The target is a thiol-disulfide isomerase and thioredoxin from unclassified Caudoviricetes, possibly a single domain of it: MYKLIKFYSDSCAPCKAMAPIVSAVTHERGIELVEMNIGTEEGLNMARTVGVRQVPTFVLEKDGKSVGIKVGAMPEEDFIKFVEEAS

The starting binder is an antibody Fv: VH: EVKLVESGGGLVAPGGSLKLSCAASGFTFSKYFMSWVRQTPEKRLEWVAYIKRDGDEKYYPDTVKGRFTISRDNAKNTLYLQMSSLKSEDTAIYYCIRNLYPTSYWGQGTTLTVSS VL: DVLMTQTPLSLPVSLGDQASISCRSSQTLLNNHGVQFLEWYLQKPGQSPKLLIYRASNRASGVPDRFSGSGSGTDFTLKISRVEAEDLGVYYCFQRLQPPLTFGGGTKLEIK

Predicted complex (target, then binder):
Amino acid sequence: MYKLIKFYSDSCAPCKAMAPIVSAVTHERGIELVEMNIGTEEGLNMARTVGVRQVPTFVLEKDGKSVGIKVGAMPEEDFIKFVEEAS
Amino acid sequence: EVKLVESGGGLVAPGGSLKLSCAASGFTFSKYFMSWVRQTPEKRLEWVAYIKRDGDEKYYPDTVKGRFTISRDNAKNTLYLQMSSLKSEDTAIYYCIRNLYPTSYWGQGTTLTVSS
Amino acid sequence: DVLMTQTPLSLPVSLGDQASISCRSSQTLLNNHGVQFLEWYLQKPGQSPKLLIYRASNRASGVPDRFSGSGSGTDFTLKISRVEAEDLGVYYCFQRLQPPLTFGGGTKLEIK
């Protein structure tokens, strides 16, 4: 089972710009989307555990194990390549 | 080039069973979820199943639920549709689909006719 | 189930005309990030359907810019600015927001 974890914050303009792209691409490819707001205690703790230092950051997991990570906003084409190549 | 080739269609009596196959090539099959869509003689399109990459999540509309089973063999790059308890309403062209934007790939279809 | 209703059922045109096809869904096709999971397909005679538009307004690869999709929530429109002979066939709308995934009944674009 594939899951994409997006680390974001409410004040992150690149995160807001990416949000429709991420939700559409994951939906279309049958990948569960988990959105982790680093402004919350839970989201910040998860970011620290994974080693995430900036937003947006995307972690693709298979069966609970990380199989890819990408940092920063990117064009849709590049996000699709990330999802397809890591998974 | 992406290629999807359906096979296994034919003439079947009501209540009968049939298994369709779709041979896939030109892409990494295991990375894509796959679908079956059928087109009735009246030209209506009906989505009948999809299956996620690992084959562990499958979805059906109520019209075929319990009678049709989608499956895949990622080692053989092959998608299947096992159909049972067939009805005249199941008469259609059945298409195998990899639907990945900005492109969509449909096979040429294989025809099932359910007739007495 | 999300019911997809297309109008008209048949649309006779002359080459070079503008054409407009409507699709209404029984439920909103928006997700929580404003994405509209509505697609348009064209089936030319003797061929399988081909994707024209995804996410309501994005043209699929290789689709000419005379095709445009618009709409919001439950009301969607496909427009062809100058109909060419290769555009003739049956057009279908399709929703991908939630299972069961459903098609409209089709609109046949044909020469007067």
């Amino acid at each position: 089972m594939y899951k994409l974890i997006k680390f974001y914050s409410d004040s992150c303009a690149p995160c807001k710009a990416m949000a429709p792209i991420v939700s559409a691409v994951t939906h279309e490819r049958g990948i569960e989307l988990v959105e982790m707001n680093i402004g919350t205690e839970e989201g910040l703790n998860m970011a620290r555990t994974v080693g995430v230092r900036q937003v947006p950051t995307f972690v693709l997991e298979k069966d609970g194990k990380s199989v890819g990570i990408k940092v920063g906003a990117m064009p849709e084409e590049d996000f699709i390549k990330f999802v397809e190549e890591a998974s | 080039e992406v290629k999807l080739v359906e096979s296994g269609g034919g003439l079947v009596a009501p209540g009968g069973s049939l298994k369709l196959s779709c041979a896939a090539s030109g892409f990494t099959f295991s990375k894509y979820f796959m679908s079956w869509v059928r087109q009735t003689p009246e030209k209506r399109l009906e989505w009948v199943a999809y299956i996620k990459r690992d084959g562990d999540e499958k979805y059906y509309p109520d019209t075929v639920k319990g009678r049709f089973t989608i499956s895949r063999d990622n080692a053989k790059n092959t998608l299947y549709l096992q159909m049972s308890s067939l009805k005249s309403e199941d008469t259609a062209i059945y298409y195998c689909i990899r639907n990945l934007y900005p492109t969509s790939y449909w096979g040429q279809g294989t025809t099932l006719t359910v007739s007495s | 189930d999300v019911l997809m209703t297309q109008t008209p059922l048949s649309l006779p045109v002359s080459l070079g005309d503008q054409a407009s096809i409507s699709c209404r869904s029984s439920q909103t096709l928006l997700n929580n990030h404003g994405v509209q999971f509505l697609e348009w397909y064209l089936q030319k005679p003797g061929q399988s359907p081909k994707l024209l538009i995804y996410r309501a307004s994005n043209r699929a690869s290789g689709v000419p810019d005379r095709f445009s999709g618009s709409g919001s929530g439950t009301d969607f429109t496909l427009k062809i600015s100058r109909v060419e002979a290769e555009d003739l066939g049956v057009y279908y709308c399709f929703q991908r927001l939630q299972p069961p995934l459903t098609f409209g009944g089709g609109t046949k674009l044909e020469i007067k």

Numbering is sequential along each chain. Residues marked HC or LC belong to the antibody's heavy or light chain, and all others to the target.

The site centers on the helix running through Ala19 to Arg29. LC Asn31, His33, Val35 and Phe37 line it, and LC Arg55 forms salt bridges with Glu28 and Glu76. HC Phe33, Leu100 and Tyr101 gather around Glu28 and Arg29, while HC Lys31 and Arg53 reach the target's C-terminal end. All structures and effects on binding here are computed, not measured, and reflect how a structure prediction model judges the interface.

The first variant combines LC Phe37Ile and LC Arg55Tyr, and predicted affinity decreases sharply. The model cannot place it reliably, so its contacts are unknown. Isoleucine is smaller than the ring that covered Ala24, His27 and Glu28, and tyrosine has no charge to offer Glu28 and Glu76. Either loss could matter.

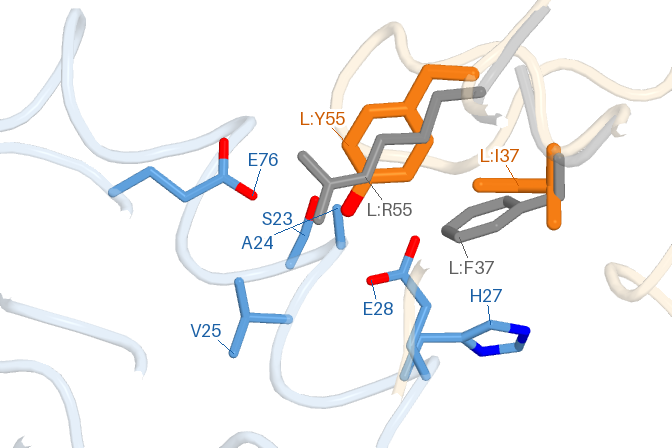
LC Arg55Tyr and Phe37Ile overlaid on the earlier pose near Ala24, His27, Glu28 and Glu76, with old side chains gray, new ones orange and target residues blue. Here and below, any dashes link polar atoms that lie close in one sampled model; the text follows the consensus of the predictions, so the two can differ.

HC Leu100Phe with HC Tyr101Gly is predicted to destabilize the complex severely. Again no dependable binding mode emerges. The ring may crowd Arg29, where leucine sat, while glycine removes the side chain against Glu28 and probably loosens CDR-H3.

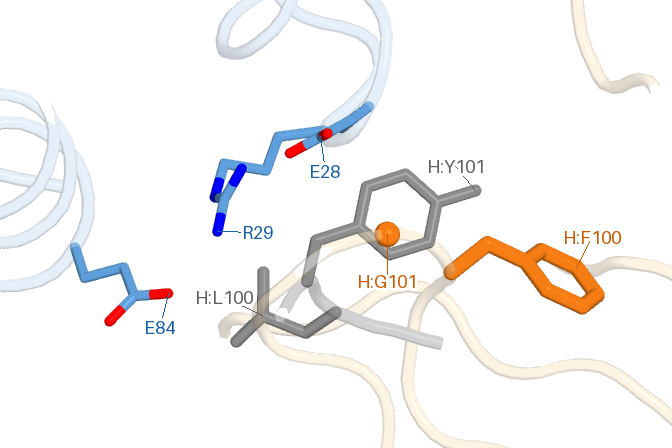
HC Tyr101Gly and Leu100Phe beside Glu28, Arg29 and Glu84.

Pairing HC Tyr101Phe with LC Arg96Lys is computed to be unfavorable. HC Phe101 still meets Glu28 and adds a backbone hydrogen bond to Arg29, and LC Lys96 keeps the backbone bond to His27. HC Lys52 leaves Gly30, but these modest shifts do not readily explain the decline.

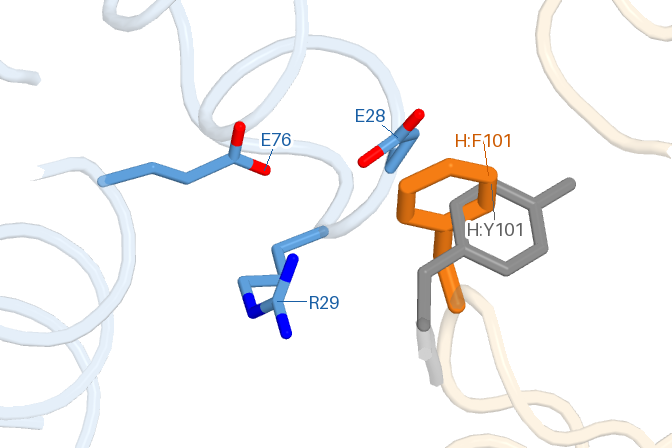
HC Tyr101Phe with Glu28, Arg29 and Glu76.

The variant carrying HC Arg53Tyr and LC Phe37Leu is far inferior by the score. Its placement is too uncertain to read. It replaces an arginine that lay against Ile31 and hydrogen-bonded to Ser87, and it removes the flat aromatic face from the helix.

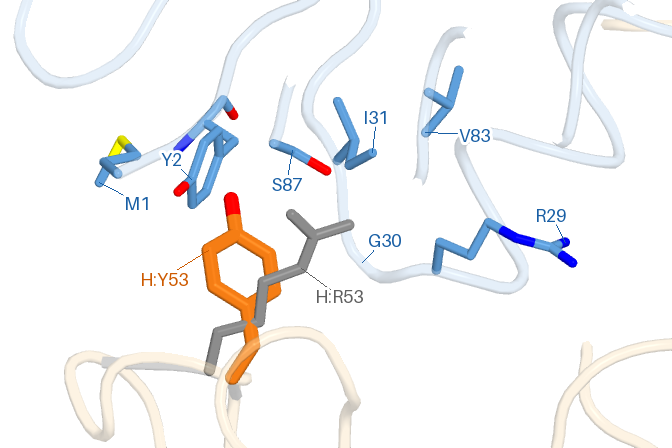
HC Arg53Tyr superimposed on the earlier pose, near Ile31, Val83 and Ser87.

With LC Asn31Gly and LC Val35Ile, predicted affinity decreases steeply. Isoleucine covers Pro20 and Ala24 as valine did, but glycine loses the hydrogen bond to Ser23. That loss is the likelier cause, and new contacts, including HC Lys31 to the Glu85 backbone, do not compensate.

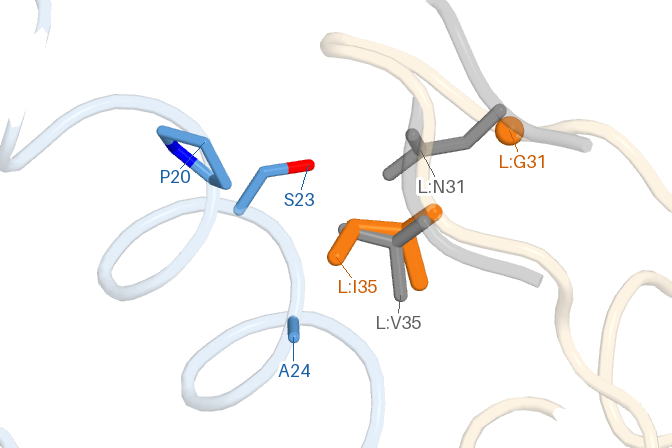
LC Val35Ile and Asn31Gly alongside Pro20, Ser23 and Ala24.

HC Arg53Pro plus LC Gln36Asn leaves predicted affinity essentially unchanged. Proline gives up Ile31 and Ser87, HC Phe33 picks up Gly30, and LC position 36 makes no lasting contact either way. The arginine's contacts thus look dispensable, which shifts suspicion for the earlier failure toward LC Phe37Leu. The starting design remains the running best.

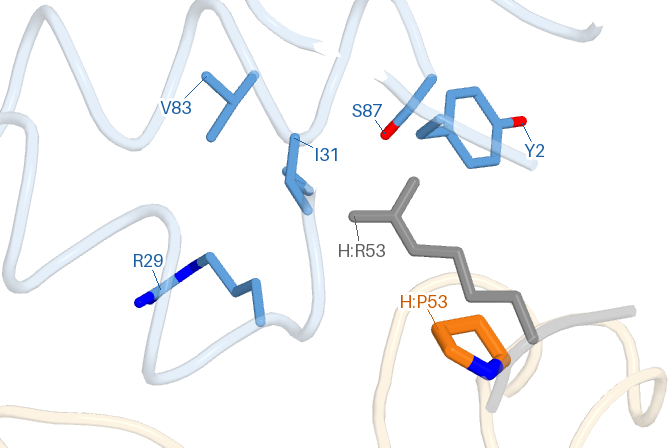
HC Arg53Pro near Ile31, Val83 and Ser87.

Combining HC Leu100Phe with LC Arg55Met is computed to be highly unfavorable. HC Phe100 contacts Glu28 and Arg29 and bonds to Glu28 through its backbone, but LC Met55 forfeits the salt bridges and only grazes Pro20, Ala24 and Glu76. LC Arg96 now pairs with Glu28, apparently an inadequate substitute for a charge placed between the glutamates.

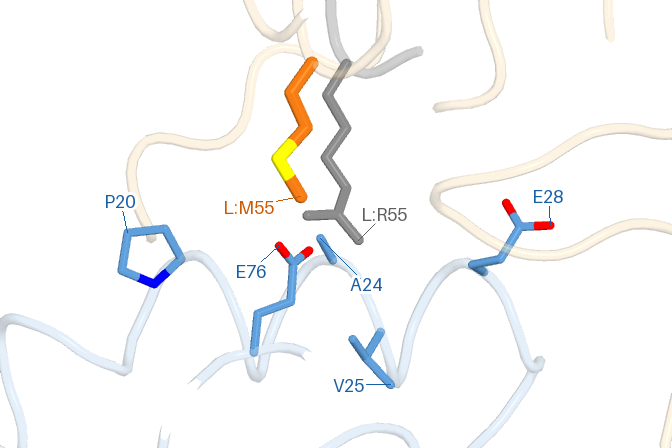
LC Arg55Met facing Pro20, Ala24, Glu28 and Glu76.

HC Tyr101Arg together with LC Phe37Leu is predicted to destabilize the complex greatly. Arginine in place of the ring against Glu28 might seem complementary, but the model finds no convincing arrangement. With LC Phe37 also gone, the arginine cannot be judged separately.

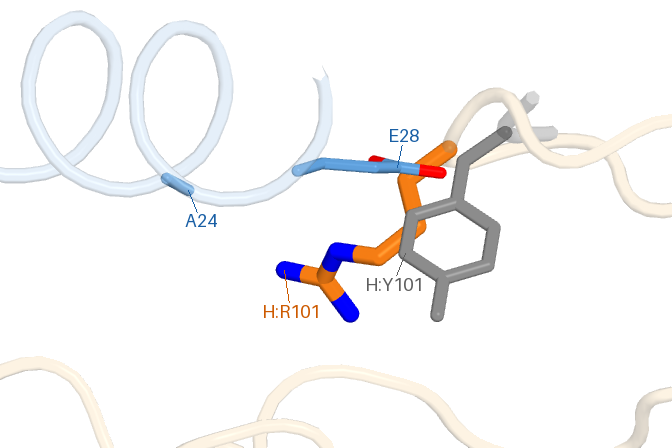
HC Tyr101Arg with Ala24 and Glu28.

For HC Leu100Met with LC Phe37Leu, predicted affinity again decreases by a wide margin. LC Leu37 only brushes Ala24 and His27, and its neighbors LC His33 and Val35 lose Ala19 and Ala24, respectively. HC Met100 trades Arg29 for Ile80 and Glu84, and HC Arg53 ends up near the like-charged Arg29. The LC seems to loosen its hold on the helix without the ring.

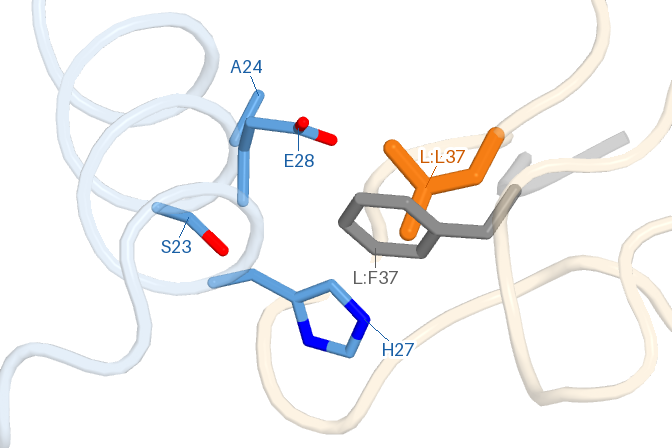
LC Phe37Leu opposite Ala24, His27 and Glu28.

A variant with HC Tyr101Phe and LC Asn31Ser is markedly inferior by the score. HC Phe101 once more keeps Glu28 and gains the backbone bond to Arg29. LC Ser31 hardly reaches Ser23, presumably being too short for asparagine's hydrogen bond. This echoes the glycine result, although HC Tyr101Phe may share the blame.

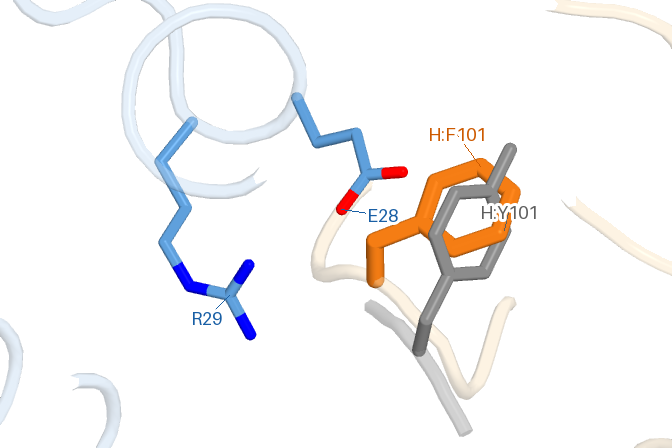
HC Tyr101Phe next to Glu28 and Arg29.

HC Tyr101Pro with LC Arg96Asn is predicted to stabilize the complex, and this becomes the running best. HC Pro101 still rests against Glu28, and LC Asn96 retains the backbone bond to His27, so the contacts do not explain the gain. Proline may stiffen CDR-H3 in a suitable shape, but neither edit is tested alone.

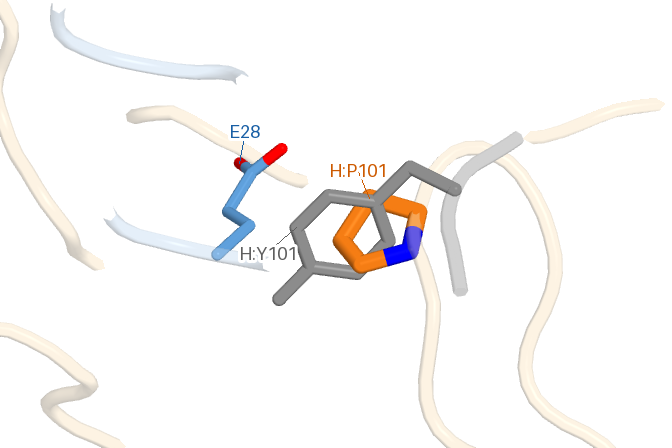
HC Tyr101Pro beside Glu28.

On that background, HC Leu100Thr and LC Pro99Arg are introduced, and predicted affinity increases. Both are carried into the new running best. Threonine keeps Arg29 but releases Glu28, which leucine had also come to touch, and LC position 99 has no persistent target contact before or after. HC Tyr32 gains Glu84, and HC Arg53 switches its hydrogen bond from Ser87 to the Val83 backbone. A smaller residue may let the HC settle differently, evidently at a tolerable price: LC Leu97 loses its bond to His27, and HC Asp54 approaches the like-charged Asp63.

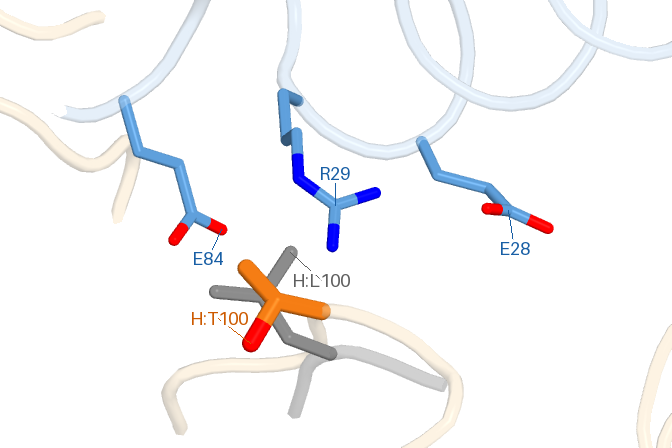
HC Leu100Thr with Glu28, Arg29 and Glu84.

LC Asn96Arg with LC Leu101Tyr is about level with the running best by the score, and is not kept. The restored arginine preserves the backbone bond to His27, lies against Glu28 and hydrogen-bonds to its backbone. Tyrosine skims His27, where leucine had no regular contact. These additions bring no net predicted benefit.

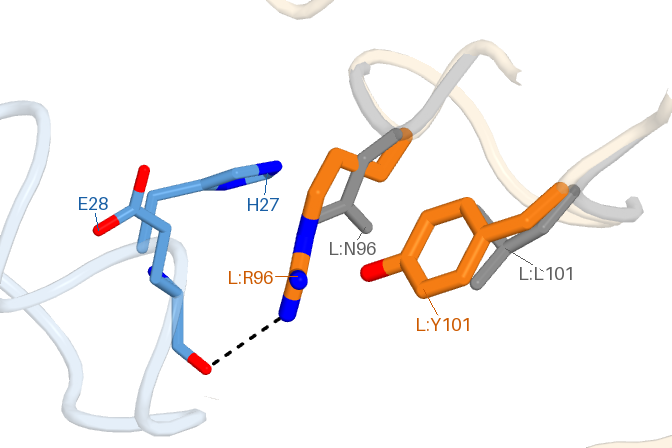
LC Asn96Arg and Leu101Tyr near His27 and Glu28.

HC Thr103Lys alongside LC Asn96Arg is computed to be neutral, so the running best stands. The arginine makes the same additions at Glu28, and neither residue at HC position 103 engages the target consistently. The His27 bond uses the backbone of LC position 96, which may explain why both asparagine and arginine serve.

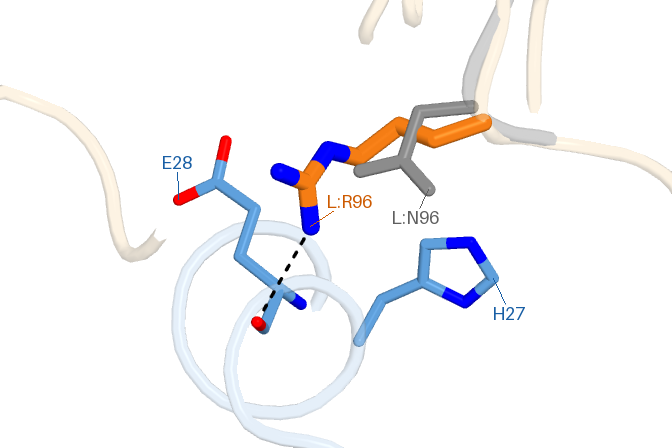
LC Asn96Arg with His27 and Glu28.

With HC Lys52Asn and LC Asn96Arg, predicted affinity holds steady, and these edits are also dropped. HC Asn52 loses the contact with Gly30, the arginine again meets His27 and Glu28, and LC Arg55 is no longer close to the like-charged Arg29. Either the effects are small or they cancel.

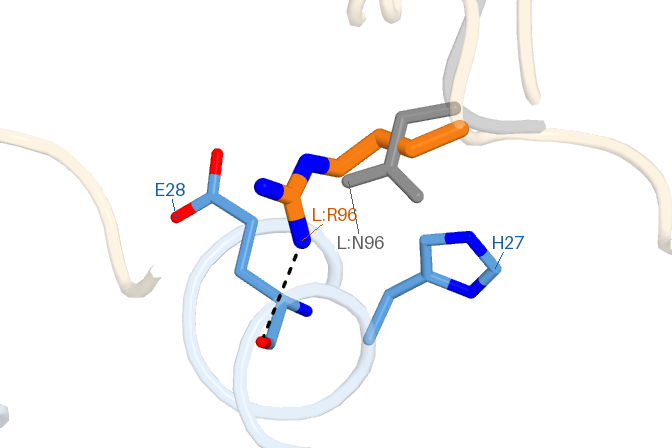
LC Asn96Arg in front of His27 and Glu28.

The best design overall carries HC Leu100Thr, HC Tyr101Pro, LC Arg96Asn and LC Pro99Arg. It is far superior to the start by the score, and its interface is predicted with confidence: VH: EVKLVESGGGLVAPGGSLKLSCAASGFTFSKYFMSWVRQTPEKRLEWVAYIKRDGDEKYYPDTVKGRFTISRDNAKNTLYLQMSSLKSEDTAIYYCIRNTPPTSYWGQGTTLTVSS VL: DVLMTQTPLSLPVSLGDQASISCRSSQTLLNNHGVQFLEWYLQKPGQSPKLLIYRASNRASGVPDRFSGSGSGTDFTLKISRVEAEDLGVYYCFQNLQRPLTFGGGTKLEIK

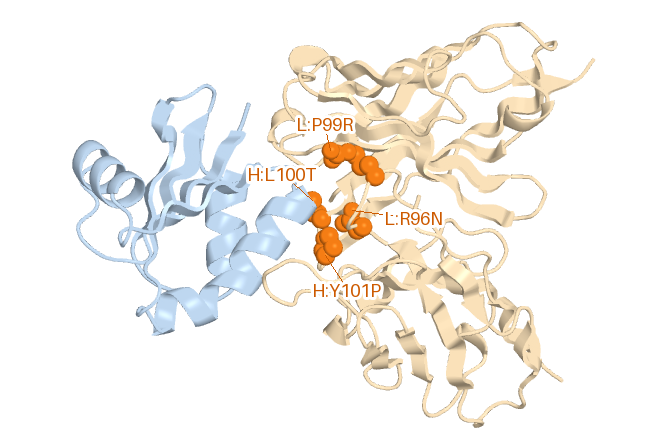
The whole final complex, with the target pale blue, the binder pale orange and side chains that differ from the start as orange spheres.

Since every variant has paired edits, the preferences of single positions are inferences. The predictions favor a firm LC hold on the helix: aromatic LC Phe37 over Ala24 and His27, positive LC Arg55 between Glu28 and Glu76, and the amide of LC Asn31 reaching Ser23. Every variant that shortens LC Asn31, neutralizes LC Arg55 or makes LC Phe37 aliphatic is computed to be much weaker, so those edits are best avoided. LC His33, Val35 and HC Phe33 supply further contact, though only the valine was varied.

Against Glu28 and Arg29, the predictions favor a compact CDR-H3, with threonine at HC position 100 and proline at 101. Phenylalanine or methionine at the former, and glycine, phenylalanine or arginine at the latter, appear only in inferior variants. LC position 96 keeps its backbone bond to His27 with either asparagine or arginine, and HC positions 52 and 53 seem more forgiving. Extra contacts do not by themselves raise predicted affinity, and none makes up for a weakened hold on the helix.